# Nanobody variants against a bacterial peptidyl-prolyl cis-trans isomerase

The target, a bacterial peptidyl-prolyl cis-trans isomerase: MVTTDSGLQYQDSECGQGPEAASGDLVTVHYTGKLENGETFDSSVGGEPFTFPLGVGQAIPGWDEGVQGMSVGGKRTLTIPPELGYGVAGSPPVIPRNATLIFDIEVFEIQPG

The starting nanobody, numbered sequentially: EVQLVESGGGLVQPGGSLRLSCAASGFTFSQYFMSWVRQAPGKGLEWVAYISPQSYGIDYVDSVKGRFTISRDNAKKSLYLQMNSLRAEDTAVYYCAAVGGPPLRSKREIVYRGQGTLVTVSS

Structure prediction before any mutation:
Amino acid sequence: MVTTDSGLQYQDSECGQGPEAASGDLVTVHYTGKLENGETFDSSVGGEPFTFPLGVGQAIPGWDEGVQGMSVGGKRTLTIPPELGYGVAGSPPVIPRNATLIFDIEVFEIQPG
Amino acid sequence: EVQLVESGGGLVQPGGSLRLSCAASGFTFSQYFMSWVRQAPGKGLEWVAYISPQSYGIDYVDSVKGRFTISRDNAKKSLYLQMNSLRAEDTAVYYCAAVGGPPLRSKREIVYRGQGTLVTVSS
């Protein structure tokens, strides 16, 4: 379990191989997002993988920080405090106010930026 | 080209039912929150219903709770709205919309919207 200066926590269950994801890269993942009570609020598993540009502010701050350094085949659990997620306001209907988010993330592809 | 094409609107008496459909193409449907929004004559847009990419999160505006049901079929790239116990105040153009949501920073911003289908509830 690693806690970063921002308060993001992460733990790798699998290390990937090859180049690490960095800001500007196009990263393809499967994810499962859960609330602190264990309730799943969304998942890409069972559908198409999710592709996003890392480190450019499109995803929540906890993702932009937490996916950094992962390699293809890597599996990481992120524990994202509200300030790195959706804050006081949340993101209705799925994310309540002041929610801590738990994401299980597996990286399938990294396209260098 | 992104397209969202609504269908199923029409004229119905109070207390009746309609089922709206929305066919999507040109984008990765399964990655987006989907929503039905409506615009009554002379009014602004109102969010009606919301559904997350894998249907884990569903919400409705209070005025339609218990009467409307949103659903989606990601394999068919389709969004649905079952409307029961219709009232005159449900009269509106109904739009299918792809919207922002987790894990993205954007919240409920309309990214894509269709041209709408008219629902008229009248005696």

All structures and changes in binding here are computed predictions, not measurements.

## Step 1

What happens when the binder changes Gln31 to Thr, Tyr56 to Ser, Gly101 to Ile and Arg105 to Asn?

The variant ranks lower, so the starting design remains the parent, which only a higher-ranking variant displaces. No reliable complex emerges to explain why. In the parent, Gln31 hydrogen-bonds to the target backbone at Pro49, and Arg105 at Gly57 and Ala59.

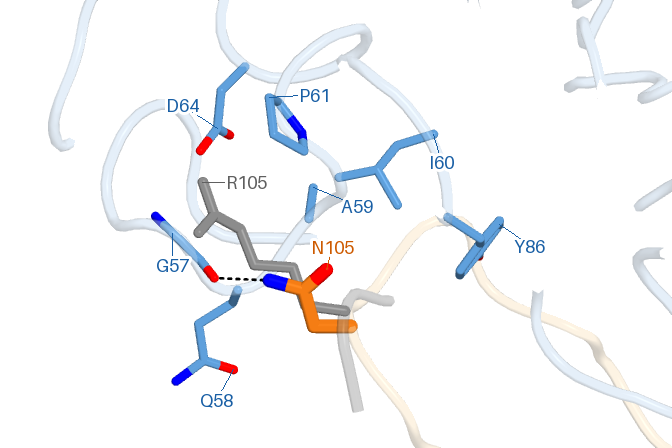
Arg105 (gray) to Asn (orange), with target Gly57, Gln58 and Ala59 in blue. Only one of the repeated predictions is pictured each time, with dashes for its possible hydrogen bonds; a bond that most other predictions lack is treated as absent in the text.

## Step 2

How do Pro53 to Arg, Gly57 to Phe, Lys107 to Ala and Arg108 to Asn fare?

They rank much higher and are carried forward. Arg53 forms a salt bridge with target Asp42 and a hydrogen bond to Tyr31, while Phe57 covers target Phe41, Pro93 and Val94. Matching charge and burying nonpolar surface in CDR2 probably outweigh the contacts lost by binder positions 107 and 108.

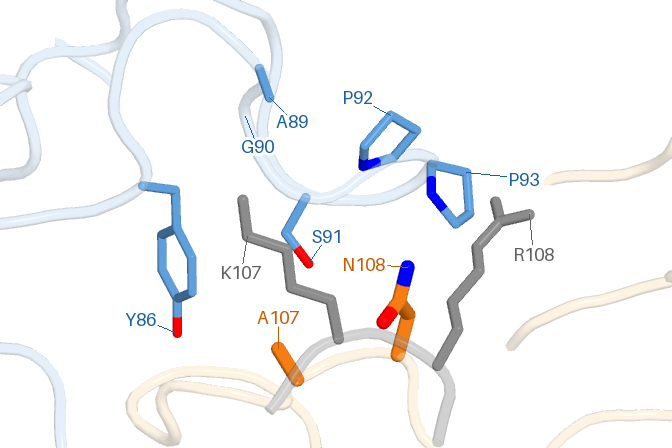
Lys107 to Ala and Arg108 to Asn, near target Tyr86, Ser91 and Pro92.

## Step 3

What follows from Tyr50 to Thr, Gln54 to Asn, Tyr56 to Val and Asn108 to Gly?

The set is predicted to be harmless, ranking about level, and the parent stays. Asn54 gains hydrogen bonds to the target backbone from Ser43 to Val45, perhaps offsetting the lost tyrosine packing against target Pro93 and Val94.

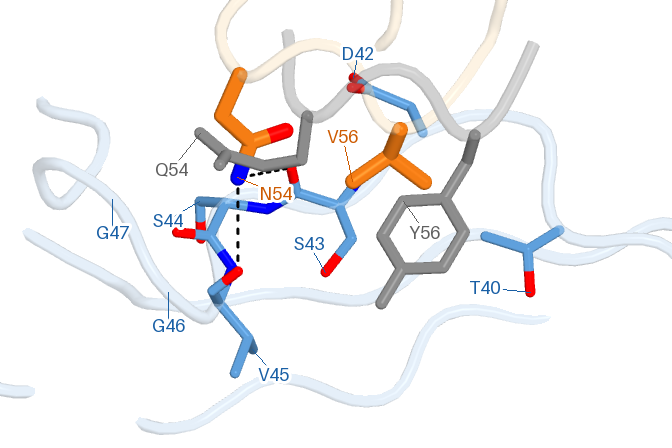
Gln54 to Asn and Tyr56 to Val, near target Thr40 and Ser43.

## Step 4

Where do Phe33 to Pro, Tyr56 to Ala, Pro103 to Asn and Arg105 to Lys leave the design?

It ranks lower. Pro33 loses target Asp42 and Val94, and Lys105 lacks arginine's side-chain hydrogen bonds. Asn103 loses target Phe50, and its polar amide may suit that aromatic pocket poorly.

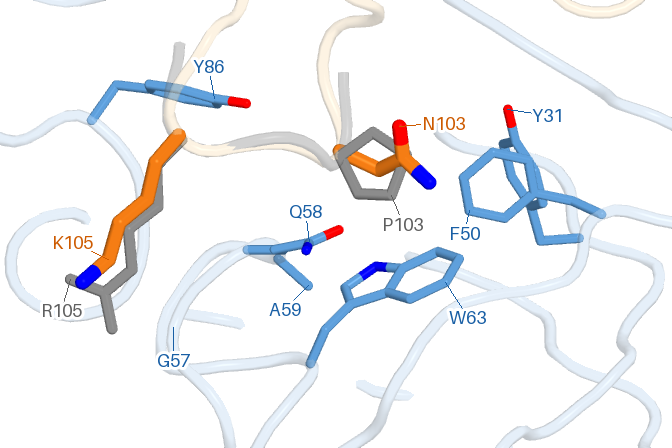
Pro103 to Asn and Arg105 to Lys, near target Phe50, Gln58 and Trp63.

## Step 5

What is the effect of Asp59 to Gly, Gly100 to Arg, Pro102 to Thr and Arg105 to Ile?

Together they are predicted to be helpful, giving a new parent. In CDR3, Thr102 keeps contact with target Phe41, Tyr86 and Ile95 while its hydroxyl bonds to Asp42. This may compensate for the hydrogen bonds Ile105 gives up, though no replacement is tested alone.

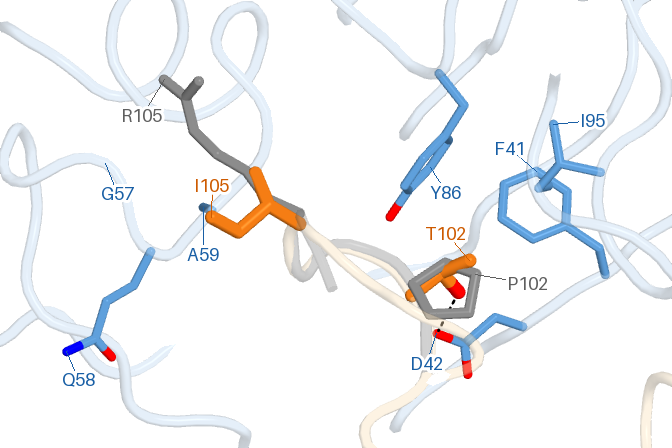
Arg105 to Ile and Pro102 to Thr, near target Asp42, Gln58 and Tyr86.

## Step 6

How does the binder respond to Tyr50 to Thr, Gln54 to Asn and Thr102 to Phe?

It ranks lower. Phe102 touches more of the target but cannot hydrogen-bond to its Asp42, which also loses the salt bridge from binder Arg53. Extra packing may be a poor trade for these polar partners.

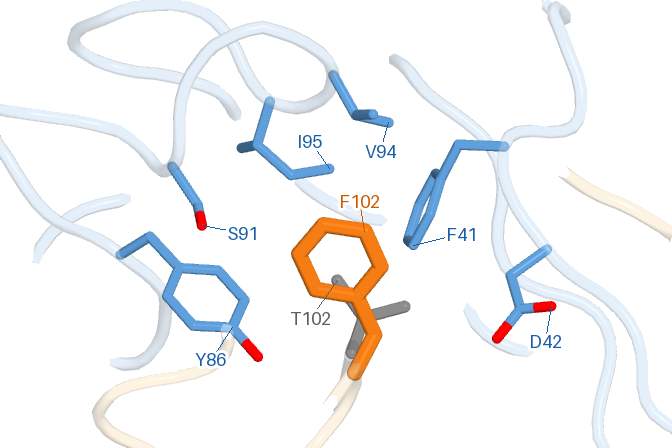
Thr102 to Phe, near target Phe41, Asp42 and Tyr86.

## Step 7

What comes of Phe33 to Arg, Tyr50 to Thr, Gln54 to Asn and Phe57 to Tyr?

The combination is predicted to be harmful. Asn54 and Tyr57 add hydrogen bonds to the target backbone, but Arg33 loses target Asp42 and Thr50 only grazes target Pro93. Removing two aromatic rings may cost more than the bonds return.

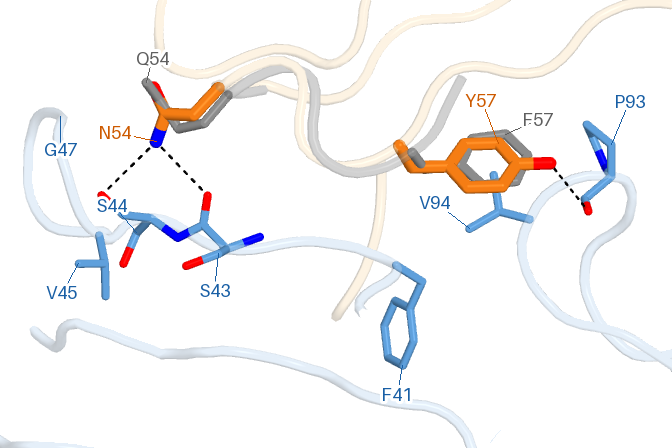
Phe57 to Tyr and Gln54 to Asn, near target Ser43 and Pro93.

## Step 8

How do Phe33 to Ser, Tyr56 to His, Thr102 to Tyr and Leu104 to Asp compare with the parent?

They rank far lower. Tyr102 bonds to target Ser91 but gives up Asp42. Binder Asp104 loses leucine's contact with target Phe50, plausibly putting a charge where nonpolar surface is preferred.

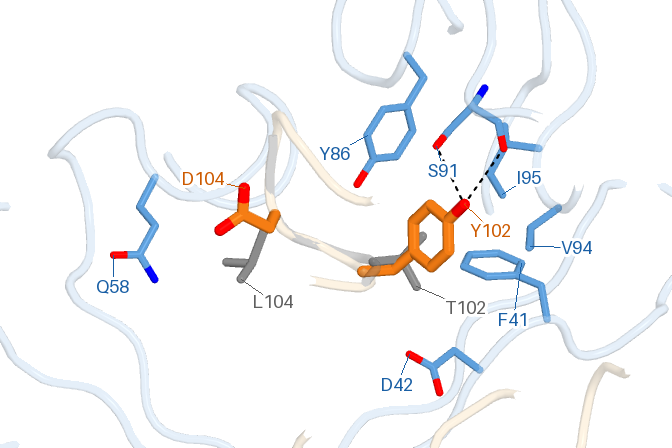
Thr102 to Tyr and Leu104 to Asp, near target Asp42, Tyr86 and Ser91.

## Step 9

What do Tyr56 to Leu, Arg100 to Gln and Ile105 to Thr do?

They are predicted to be very harmful. Leu56 loses the packing against target Thr40 and Ser43, and binder Phe57 shifts off target Pro93 and Val94. These modest changes do not readily explain so large a drop.

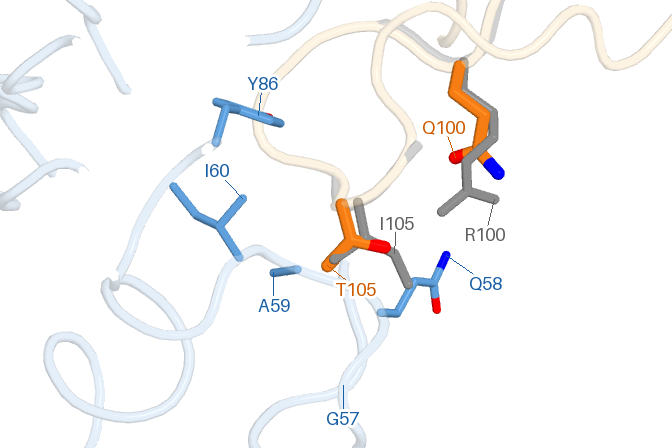
Ile105 to Thr and Arg100 to Gln, near target Gln58 and Ile60.

## Step 10

Where does a variant with Arg53 to Lys, Thr102 to Phe, Leu104 to His and Ile105 to Thr rank?

It ranks much lower. Lys53 preserves the salt bridge, but Phe102 drops the hydrogen bond to target Asp42, and Thr105 no longer rests against target Gln58 and Ile60. The CDR3 replacements look the likelier cause.

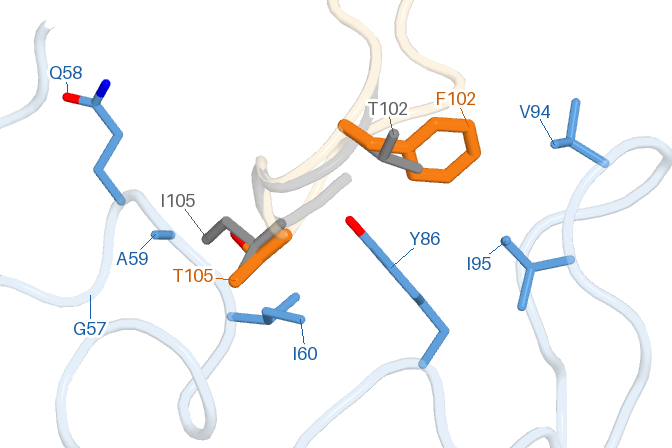
Thr102 to Phe and Ile105 to Thr, near target Gln58, Ile60 and Tyr86.

## Step 11

What results from Ser52 to Ile, Tyr56 to Asn and Ile105 to Arg?

This variant ranks higher and becomes the parent. Ile52 lies against target Asp42, and Arg105 again bonds to the backbone of target Gly57 and Ala59, a role suited to its long reach and multiple donors. These gains seem to outweigh Asn56 leaving the interface.

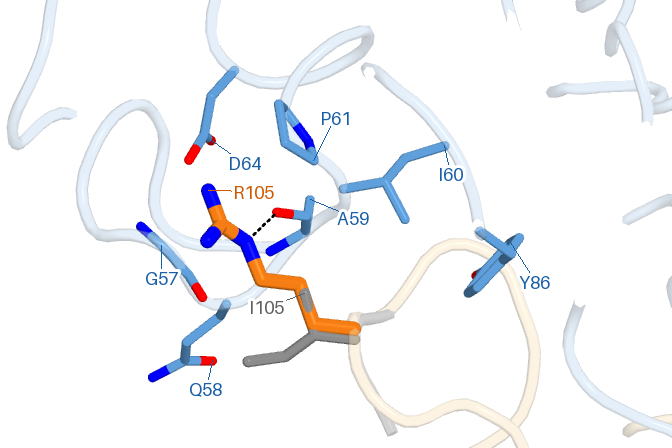
Ile105 to Arg, near target Gly57, Ala59 and Pro61.

## Step 12

How do Ile52 to Ser, Gln54 to Arg, Gly101 to Arg and Asn108 to Ile turn out?

They are predicted to be very harmful. In the parent, Gln54 and Asn108 hydrogen-bond to separate target loops, and Gly101 may give CDR3 room to bend. Without a dependable model of the variant, the cause stays open.

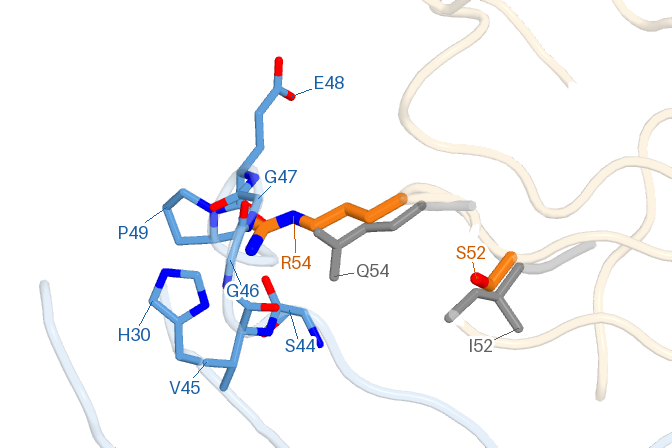
Gln54 to Arg and Ile52 to Ser, overlaid on the parent's pose near target Ser44 to Pro49.

## Step 13

What about Tyr50 to Thr, Ser55 to Gly, Leu104 to Tyr and Asn108 to Gly?

The design ranks far lower. Gly108 loses hydrogen bonds to target Ser91 and Pro92, and Thr50 loses target Val94. Both replacements appear in the harmless step 3, so either Asn108's newer bonds matter or Tyr104 fits poorly despite keeping leucine's contacts.

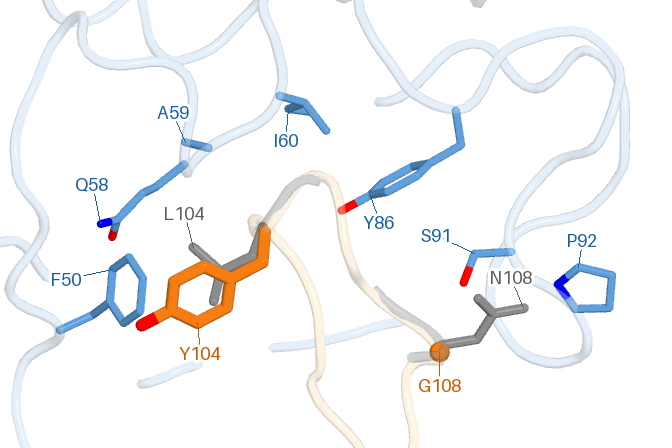
Leu104 to Tyr and Asn108 to Gly, near target Phe50 and Ser91.

## Step 14

What happens with Ile52 to Ser, Gln54 to Asn, Gly59 to Asp and Thr102 to Pro?

The prediction is that they are harmful. Target Asp42 loses both isoleucine's packing and threonine's hydrogen bond, while the shorter binder Asn54 misses target Gly47. Any of these losses could contribute.

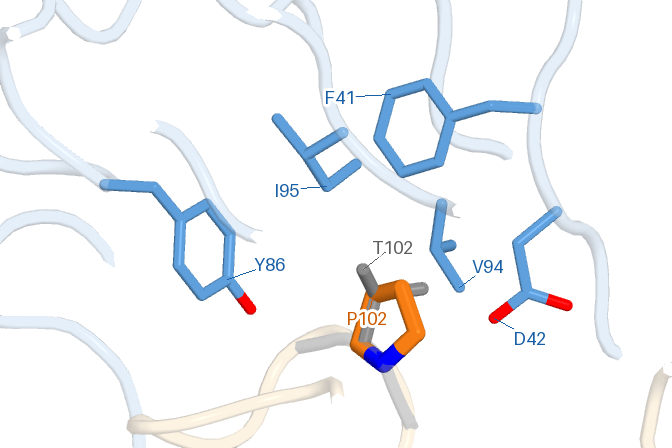
Thr102 to Pro, near target Phe41, Asp42 and Ile95.

## Step 15

How do Tyr50 to Ile, Gln54 to Val, Pro103 to Leu and Leu104 to Val rank?

They rank much lower. Leu103 retains proline's pocket contacts, but Val104 falls short of target Phe50 and Ile50 only brushes target Pro93. Nonpolar Val54 cannot reproduce glutamine's hydrogen bonds, so the cost is probably spread out.

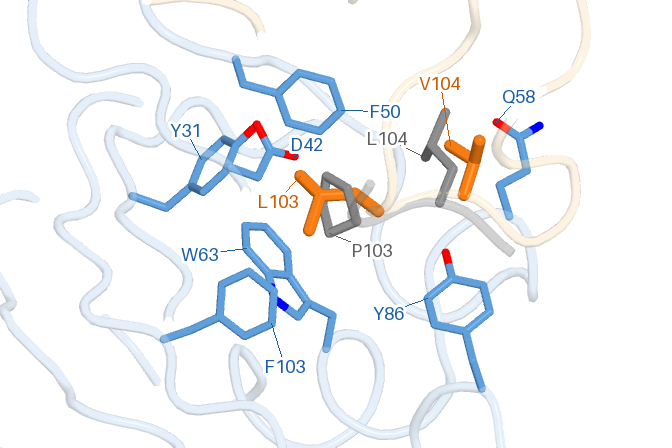
Pro103 to Leu and Leu104 to Val, near target Phe50, Trp63 and Phe103.

## Step 16

What is expected of Ile52 to Thr, Thr102 to Asp and Ala107 to Pro?

This set is predicted to be very harmful, and its placement on the target is uncertain. Asp102 might repel target Asp42, threonine's former partner, and Pro107 might distort the loop where alanine meets target Tyr86.

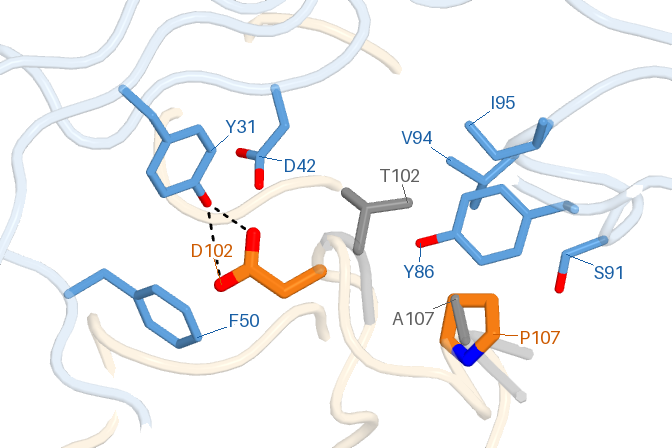
Thr102 to Asp and Ala107 to Pro, near target Asp42 and Tyr86.

## Step 17

Where do Phe33 to Pro, Gln54 to Asn, Leu104 to Phe and Arg105 to Ser lead?

The result ranks far lower. Phe104 still meets target Phe50, but Pro33 leaves target Asp42 and Asn54 keeps fewer hydrogen bonds. Ser105 appears too small to reproduce arginine's packing around target Ile60 and Pro61.

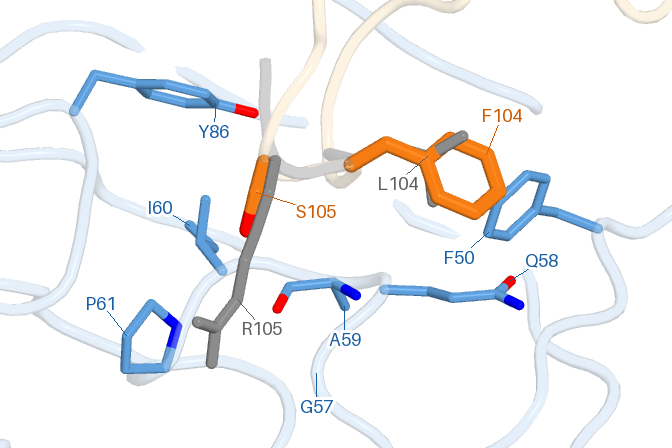
Arg105 to Ser and Leu104 to Phe, near target Phe50, Ala59 and Pro61.

## Step 18

What follows from Arg53 to Val, Gln54 to His, Pro103 to Tyr and Leu104 to His?

These replacements are predicted to be very harmful. No trustworthy structure results, so reasons are tentative: valine cannot keep the salt bridge to target Asp42, and tyrosine may overfill proline's pocket.

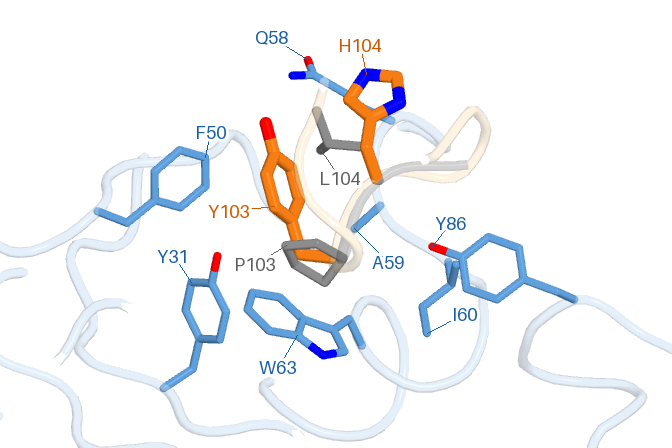
Pro103 to Tyr and Leu104 to His, near target Tyr31, Phe50 and Trp63.

## Step 19

How do Arg53 to Lys, Gln54 to Ile, Leu104 to Asn and Asn108 to Thr fare?

They rank much lower. Lys53 keeps arginine's contacts, which suggests the cost lies elsewhere. Ile54 loses its hydrogen bonds to the target loop, Asn104 trades target Phe50 for a bond to Gln58, and Thr108 releases target Pro92.

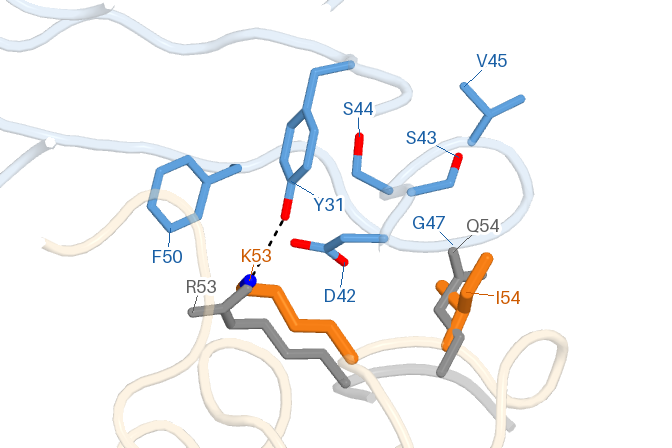
Gln54 to Ile and Arg53 to Lys, near target Tyr31, Asp42 and Ser43.

## What the predictions favor

The best design comes from step 11, builds on steps 2 and 5, and ranks far higher than the start: EVQLVESGGGLVQPGGSLRLSCAASGFTFSQYFMSWVRQAPGKGLEWVAYIIRQSNFIGYVDSVKGRFTISRDNAKKSLYLQMNSLRAEDTAVYYCAAVRGTPLRSANEIVYRGQGTLVTVSS

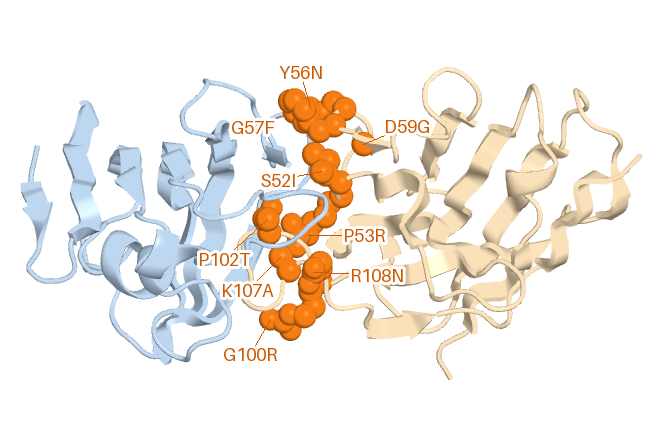
The final complex, with the target pale blue, the binder pale orange and side chains that differ from the start as orange spheres.

In CDR3, the predictions favor a small hydroxyl side chain, Thr102, beside target Asp42, and compact Pro103 among target Tyr31, Phe50, Trp63 and Phe103. Nonpolar Leu104 covers target Phe50, and long Arg105 bonds to the target backbone at Gly57 and Ala59.

In CDR2, they favor positive Arg53 and nonpolar Ile52 against target Asp42, with Gln54's amide reaching the neighboring target loop. Binder aromatics Phe33, Tyr50 and Phe57 add packing, and Asn108 holds target Ser91 and Pro92.

The predictions disfavor bulk at binder position 101, aromatic or acidic side chains at 102, and replacing Phe33, Pro103 or Leu104. Every variant lacking Leu104 ranks far lower. Since replacements always come in groups, each preference remains an inference.